A nanobody against an iron-sulfur cluster assembly accessory protein

We start with a nanobody modelled against an iron-sulfur cluster assembly accessory protein from a Gammaproteobacteria bacterium.

The target: MLNFTSAATAILRNHLPESPEAGYRLLMQKSCSNVKYTLRLENEIRANDELVELEGGIKLFIDSETFPMVDNTKVDFVEENNQSGFVFDNPNITKSGCASCESGC

The starting nanobody: QVQLQESGGGLVQPGGSLRLSCAASGSISDVLSMGWYRQAPGKQREPVAISYANGPPKYAEPVKGRFTISRDNAQNKVYLQMNSLKPEDTAVYYCWLLEGFSTFMSWGQGTQVTVSS

Structure prediction before any mutation:
Amino acid sequence: MLNFTSAATAILRNHLPESPEAGYRLLMQKSCSNVKYTLRLENEIRANDELVELEGGIKLFIDSETFPMVDNTKVDFVEENNQSGFVFDNPNITKSGCASCESGC
Amino acid sequence: QVQLQESGGGLVQPGGSLRLSCAASGSISDVLSMGWYRQAPGKQREPVAISYANGPPKYAEPVKGRFTISRDNAQNKVYLQMNSLKPEDTAVYYCWLLEGFSTFMSWGQGTQVTVSS
């Protein structure tokens, strides 16, 4: 399924608000050869959500249309020179160019 | 990326107070969360206080009731008021922020706080 490393879950757990409803929402925007991931705090499940429970009971909400596109993604958290971030390794994304794209690529 | 600079650390006696300040190079209005971590000698870095855009702040159990986080979005600063300081509060204190839209986390360089008689 989705695979969050221990480093990634530790950051998510540390930053989670003290609310039993609290979780994170994963969003994905895909255009041509670009993929952008967004994490947001969320405390309300929506009708079309897939709920993924991460290690330690962390709730991850993903829209059902998005879930197949991020399935099997490995999410890590890396640190470098006082800067750090989440890294997404998604096997569902091809690195082929956007030969059919006519702008912005 | 936002750059962060901490200030306000120093040497203080037990029971004393310090106010840490963190200046950000850009807007902090849109961050997912921001706050303070600390790292004591021989220990791993641990969260201290977290400020969220909405809702109450979160504090680590050892500092609840003694530390207060606040922020000034107009000046792009975050503060940590530390009261009733104890020797176990001795650590390097790091300001941080997490940008949800870019999934990046930024850290300052740290400011030393020493609580000793």

Residues are numbered sequentially along each chain, without antibody conventions. The nanobody's CDR3 loop makes backbone hydrogen bonds to target strands at Leu39, Ser84 and Phe86. Its Ser33, Tyr37, Tyr52, Trp96 and Leu98 gather around the target's helical His15, while its Lys58 and Lys64 reach Glu18 in the following loop.

All structures and binding effects here are computed, not measured, and may be mistaken. Each round makes substitutions in the template, the best design so far, and only a predicted improvement is carried forward.

1. We begin in CDR3 with Thr103→Val. The threonine rests against the target's Thr38 and Phe86, with a backbone hydrogen bond to the latter. Binding is predicted to be about the same, so threonine stays. Valine keeps the bond and meets the target's Tyr37, Leu39, Phe86 and Phe88. These greasy neighbours should suit it, but contacts lost at the binder's Gln1 and Leu32 may offset that.

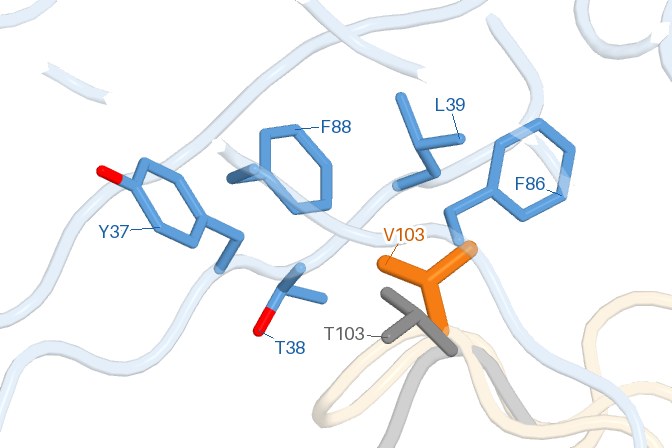
Thr103→Val, with the old side chain in gray, the new in orange, and the target's Tyr37, Thr38, Leu39, Phe86 and Phe88 in blue. The close-ups each come from a single predicted structure, whose polar contacts are dashed; only those that persist from model to model count as bonds in the text.

2. Two CDR3 substitutions come together, Gly100→Phe and Met105→Leu. The glycine bonds backbone to backbone with the target's Leu39, and the methionine lies against His15, Phe77 and Ser84. The pair is predicted to impair binding and is dropped. No reliable arrangement of the complex emerges. A ring might crowd the backbone pairing, but we cannot assign blame to either substitution.

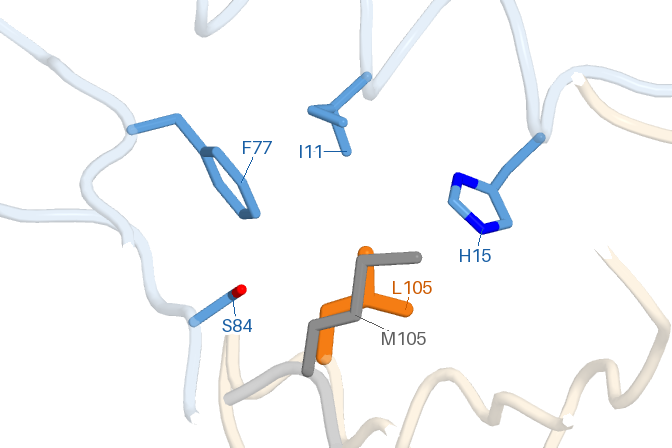
Met105→Leu with the target's Ile11, His15, Phe77 and Ser84.

3. Thr103→Tyr puts an aromatic ring in place of the threonine beside the target's Thr38 and Phe86. This design is expected to be a weaker binder. Its placement is too uncertain to read contacts from, though tyrosine may simply be too large here. We keep the template.

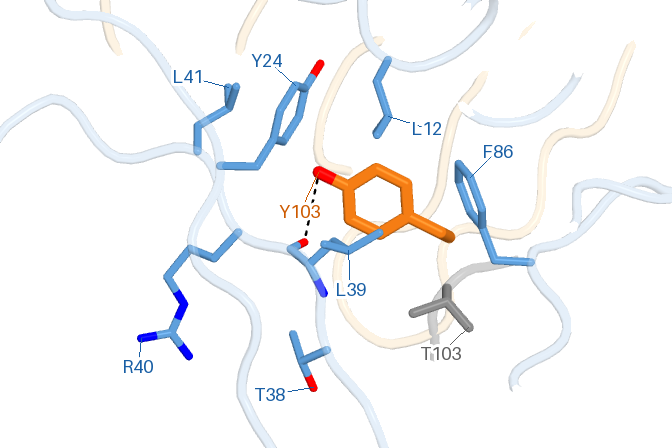
Thr103→Tyr among target residues including Tyr24, Thr38, Leu39 and Phe86.

4. Thr103→Lys offers the same target neighbours, Thr38 and Phe86, a long, positively charged side chain. The variant is predicted to bind worse and is set aside. Again the model cannot settle on a placement. Plausibly, a charge is costly in such hydrophobic surroundings.

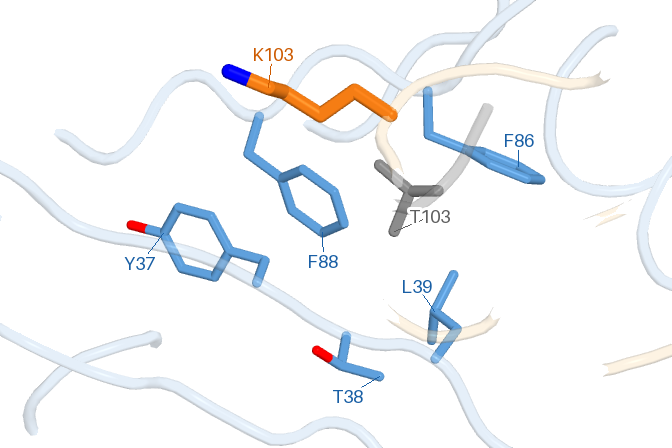
Thr103→Lys with the target's Tyr37, Thr38, Leu39, Phe86 and Phe88.

5. Next is Thr103→Pro, replacing that same threonine against the target's Thr38 and Phe86. It is predicted to improve binding and enters the template. Proline retains the backbone bond and touches the target's Tyr37, Leu39, Phe86 and Phe88, while the binder's Ser102 gains a backbone bond to that Tyr37. Valine made these contacts too, so they cannot be the whole explanation. Proline's rigidity may help in this version of the loop.

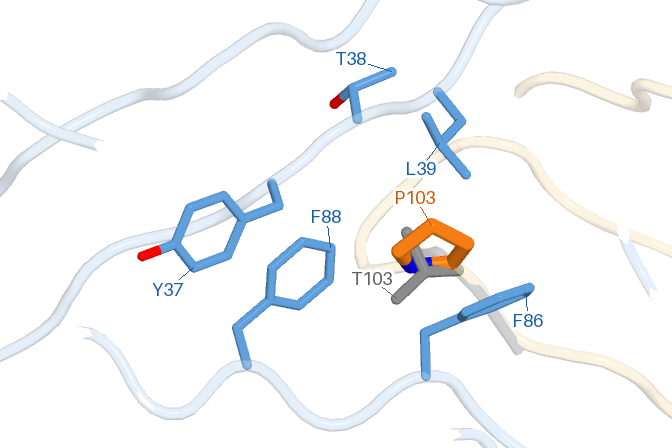
Thr103→Pro with the target's Tyr37, Thr38, Leu39, Phe86 and Phe88.

6. In CDR2 we come to Tyr52→Leu. The tyrosine hydrogen bonds to the target backbone at His15 and Leu16 and leans on His15, Pro17 and Leu41. The substitution is predicted to be harmful, so tyrosine stays. Leucine reaches only His15 and Pro17, and other links go too, including the salt bridge from the binder's Lys64 to Glu18. Tyrosine's reach and hydroxyl probably both matter.

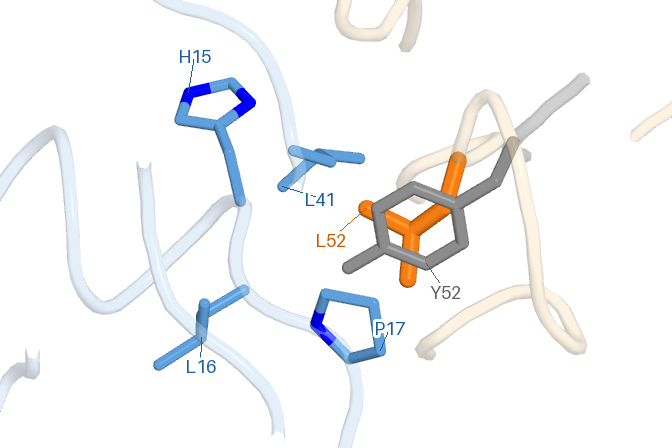
Tyr52→Leu with the target's His15, Leu16, Pro17 and Leu41.

7. Next door, Ala53→Glu replaces a residue with no consistent target contact. This is predicted to be harmless, without any gain, and alanine remains. The glutamate finds no partner either, so its charge presumably stays in solvent.

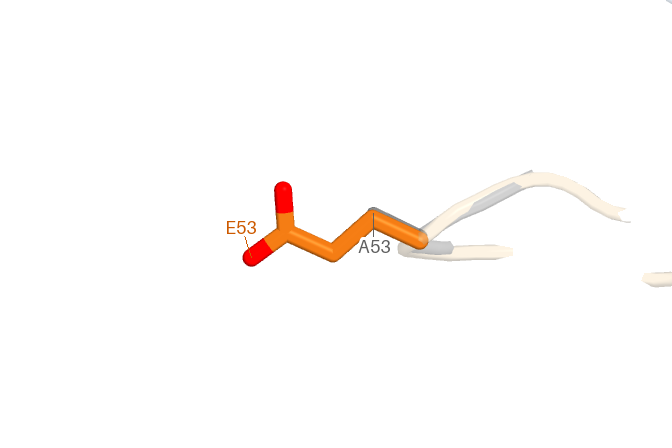
Ala53→Glu, with no target residue near enough to draw.

8. Gly55→Tyr changes another CDR2 residue that has no lasting contact with the target. The result is expected to be a stronger binder and becomes the template. The ring lies against the target's Pro17, Ser19 and Leu41. It likely helps by covering a partly hydrophobic surface, between loop and strand, that glycine cannot reach.

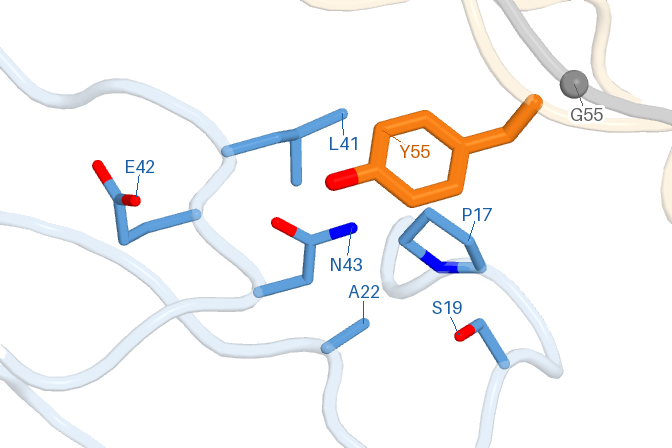
Gly55→Tyr with the target's Pro17, Ser19, Ala22, Leu41, Glu42 and Asn43.

9. Ile50→Leu reshapes a CDR2 side chain that only grazes the target's Asn14 and His15. Predicted binding is essentially unchanged, and we keep isoleucine. Leucine does settle against His15, but that histidine is already well surrounded, which may leave little to gain.

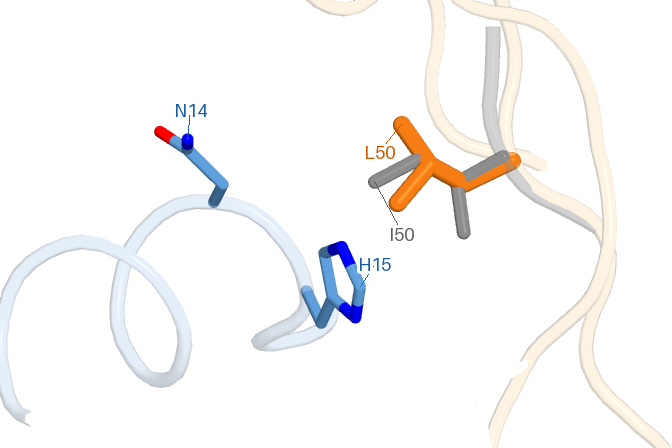
Ile50→Leu with the target's Asn14 and His15.

10. Pro103→Thr restores the original CDR3 residue, now with the binder's Tyr55 present. The proline sits against the target's Leu39, Phe86 and Phe88. The reversal is predicted to bind about as well, so proline stays. Threonine touches those residues plus Thr38. The binder's Ser102 loses its backbone bond, while its Phe101 gains a bond to Thr38. This trade may even things out, and it suggests that proline's advantage depends on context.

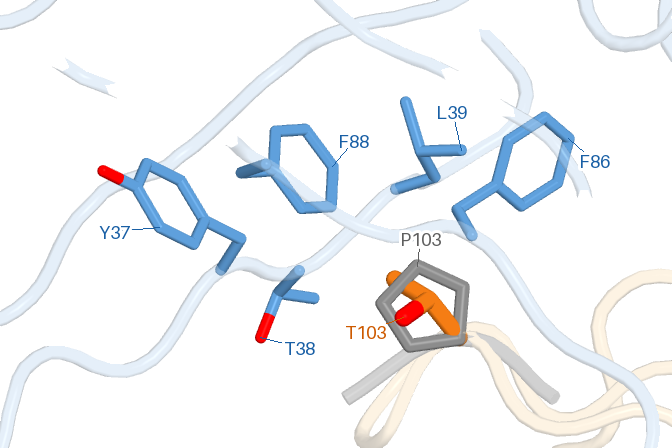
Pro103→Thr with the target's Tyr37, Thr38, Leu39, Phe86 and Phe88.

11. Tyr59→Glu alters a CDR2 residue that just brushes the target's Glu18. No real change in binding is predicted, and the template stands. We might fear repulsion between the acids, but the new glutamate makes no persistent target contact and probably sits too far away.

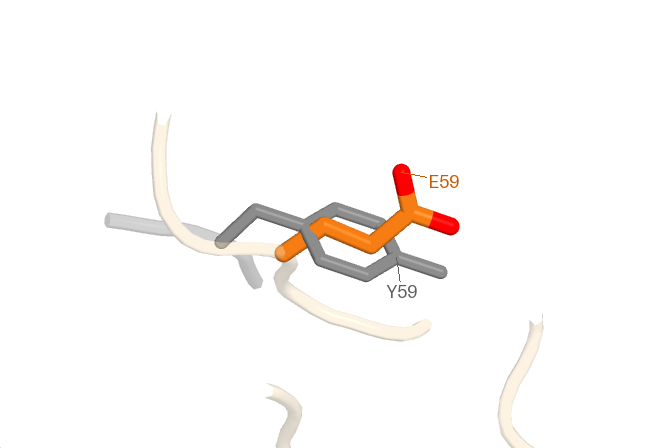
Tyr59→Glu, with no target residue close enough to show.

12. Back in CDR3, Phe101→Glu replaces a ring that lies along the target's Lys36. The substitution is predicted to be neutral and is not kept. Glutamate holds that contact and adds a salt bridge to the lysine. Charges give up water to pair, and that cost may cancel the attraction.

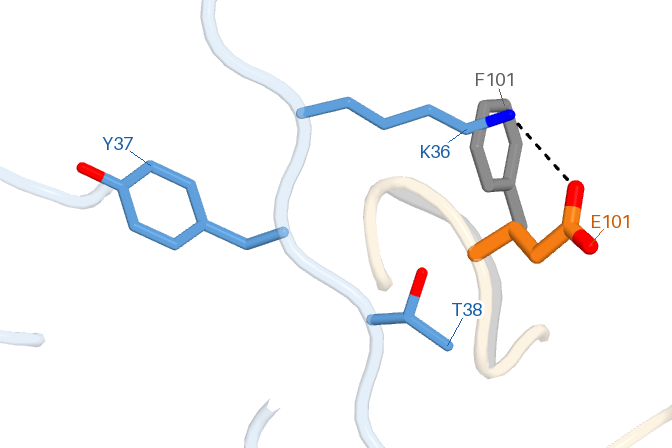
Phe101→Glu with the target's Lys36, Tyr37 and Thr38.

13. Tyr55→Trp enlarges the CDR2 ring covering the target's Pro17, Ser19 and Leu41. We get a design expected to bind about equally well, so tyrosine remains. Tryptophan keeps Pro17 and Leu41 and trades Ser19 for Glu42. Covering that proline and leucine may matter more than ring size.

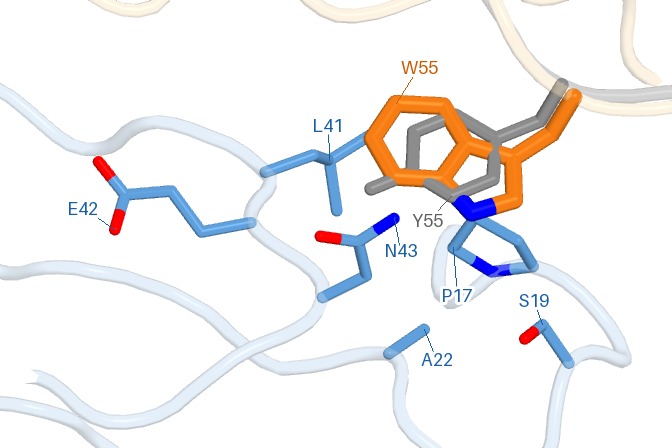
Tyr55→Trp with the target's Pro17, Ser19, Ala22, Leu41, Glu42 and Asn43.

14. Pro103→Arg exchanges the CDR3 proline, nestled against the target's Leu39, Phe86 and Phe88, for a long, charged residue. This is predicted to impair binding, and proline stays. The backbone bond to Phe86 survives, but the hydrophobic contacts vanish, as does the backbone bond from the binder's Ser102. Together with lysine and tyrosine, arginine suggests that this site favors compact, uncharged residues.

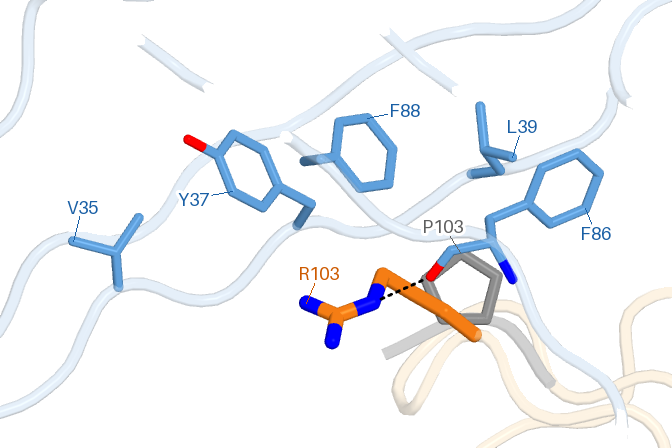
Pro103→Arg with the target's Val35, Tyr37, Leu39, Phe86 and Phe88.

15. Phe104→Arg and Met105→Ile arrive together in CDR3. The phenylalanine skims the target's Ser84 and Gly85, while the methionine contacts His15 and Phe77 and makes a backbone bond to Ser84. The pair is predicted to be helpful, and both join the template. Arginine only skirts the target's Gln83, Ser84 and Gly85. Isoleucine keeps Phe77 and the bond, exchanging His15 for Ile11. Its branched shape may fit better, or arginine may suit an exposed position, but we cannot separate their effects.

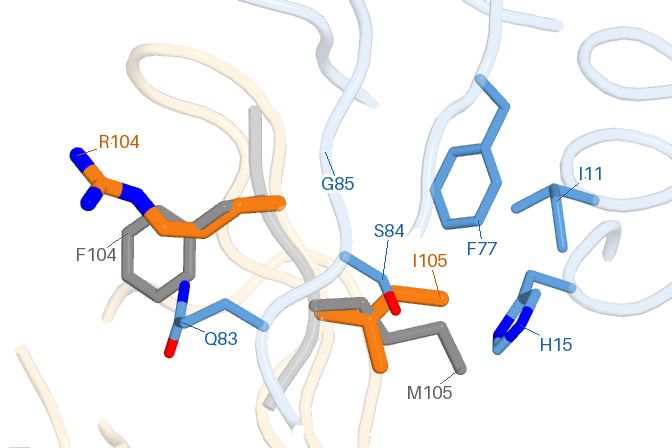
Met105→Ile and Phe104→Arg with the target's Ile11, His15, Phe77, Gln83, Ser84 and Gly85.

16. Ser102→Gly removes the side chain from a CDR3 residue whose backbone bonds to the target's Tyr37. The loss is predicted to make little difference to binding, and serine is retained. Glycine makes the same bond, so the serine hydroxyl appears dispensable.

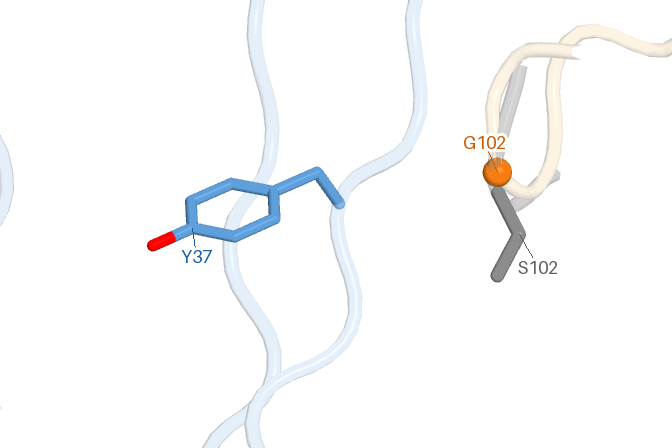
Ser102→Gly with the target's Tyr37.

17. Tyr55→Phe takes the hydroxyl off the CDR2 ring against the target's Pro17, Ser19 and Leu41. Binding is expected to hold steady, so the template keeps tyrosine. Phenylalanine preserves those contacts and adds Ala22, Glu42 and Asn43. All the aromatics tried here cover Pro17 and Leu41, which probably explains their similar showing.

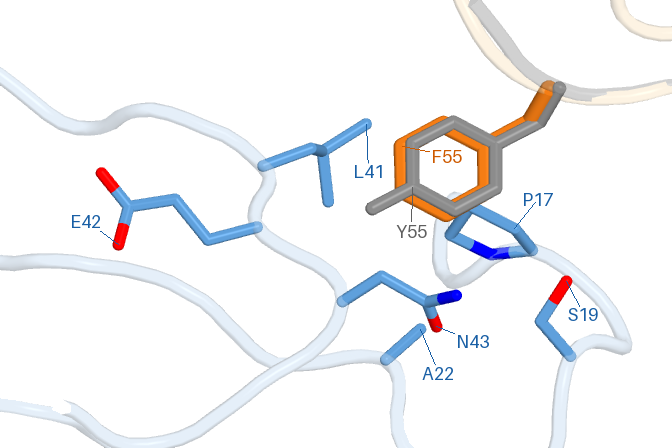
Tyr55→Phe with the target's Pro17, Ser19, Ala22, Leu41, Glu42 and Asn43.

18. Ser102→Leu puts a larger, hydrophobic side chain on the CDR3 residue paired with the target's Tyr37 backbone. This variant is predicted to bind worse and is dropped. Leucine keeps the bond and adds contact with the target's Lys36, so the contacts do not explain the loss. Since serine and glycine both serve, bulk may strain the loop.

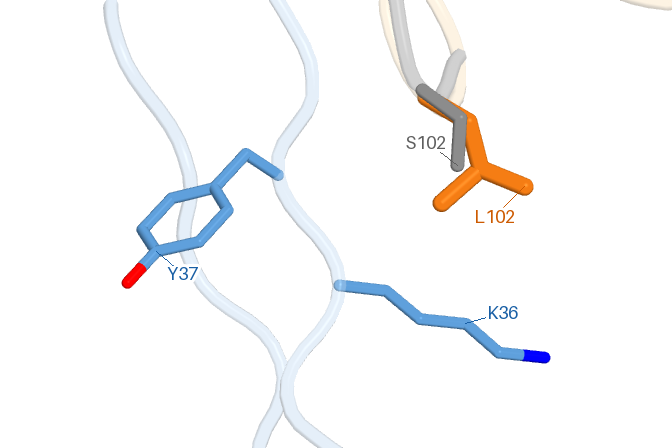
Ser102→Leu with the target's Lys36 and Tyr37.

The best design overall is the template from round 15, carrying Gly55→Tyr, Thr103→Pro, Phe104→Arg and Met105→Ile. It is predicted to bind far better than the start, although confidence in its modelled interface is only moderate.

The final nanobody: QVQLQESGGGLVQPGGSLRLSCAASGSISDVLSMGWYRQAPGKQREPVAISYANYPPKYAEPVKGRFTISRDNAQNKVYLQMNSLKPEDTAVYYCWLLEGFSPRISWGQGTQVTVSS

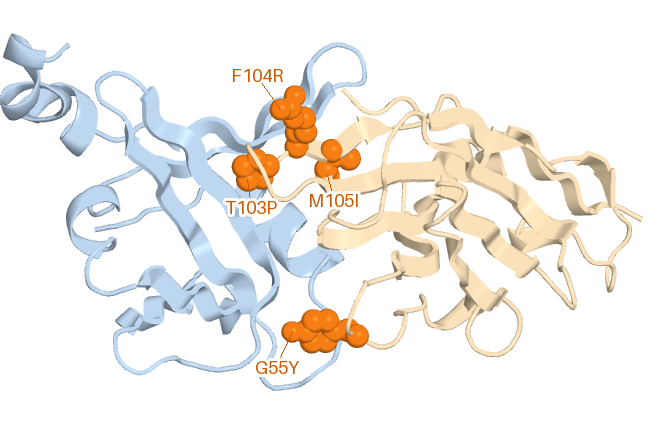
The whole final complex, with the target in pale blue, the binder in pale orange and the side chains that differ from the start as orange spheres.

So what does this target want? The predictions favor a CDR3 whose backbone pairs with the target's Tyr37, Leu39, Ser84 and Phe86. On that loop, they favor a small residue at 102 and a compact, uncharged one at 103, facing the target's Leu39, Phe86 and Phe88. Proline does well there, with threonine comparable in the later template. The binder's Arg104 and Ile105 are supported as a pair, with the isoleucine against the target's Ile11 and Phe77.

In CDR2, the predictions favor Tyr52, bonded to the target backbone at His15 and Leu16, and an aromatic ring at 55 over the target's Pro17 and Leu41. The substitutions tried at binder positions 50, 53, 59 and 101 bring no predicted gain, even with a new salt bridge. The choices to avoid, by these predictions, are leucine at 52 or 102, tyrosine, lysine or arginine at 103, and the combination of Phe100 with Leu105.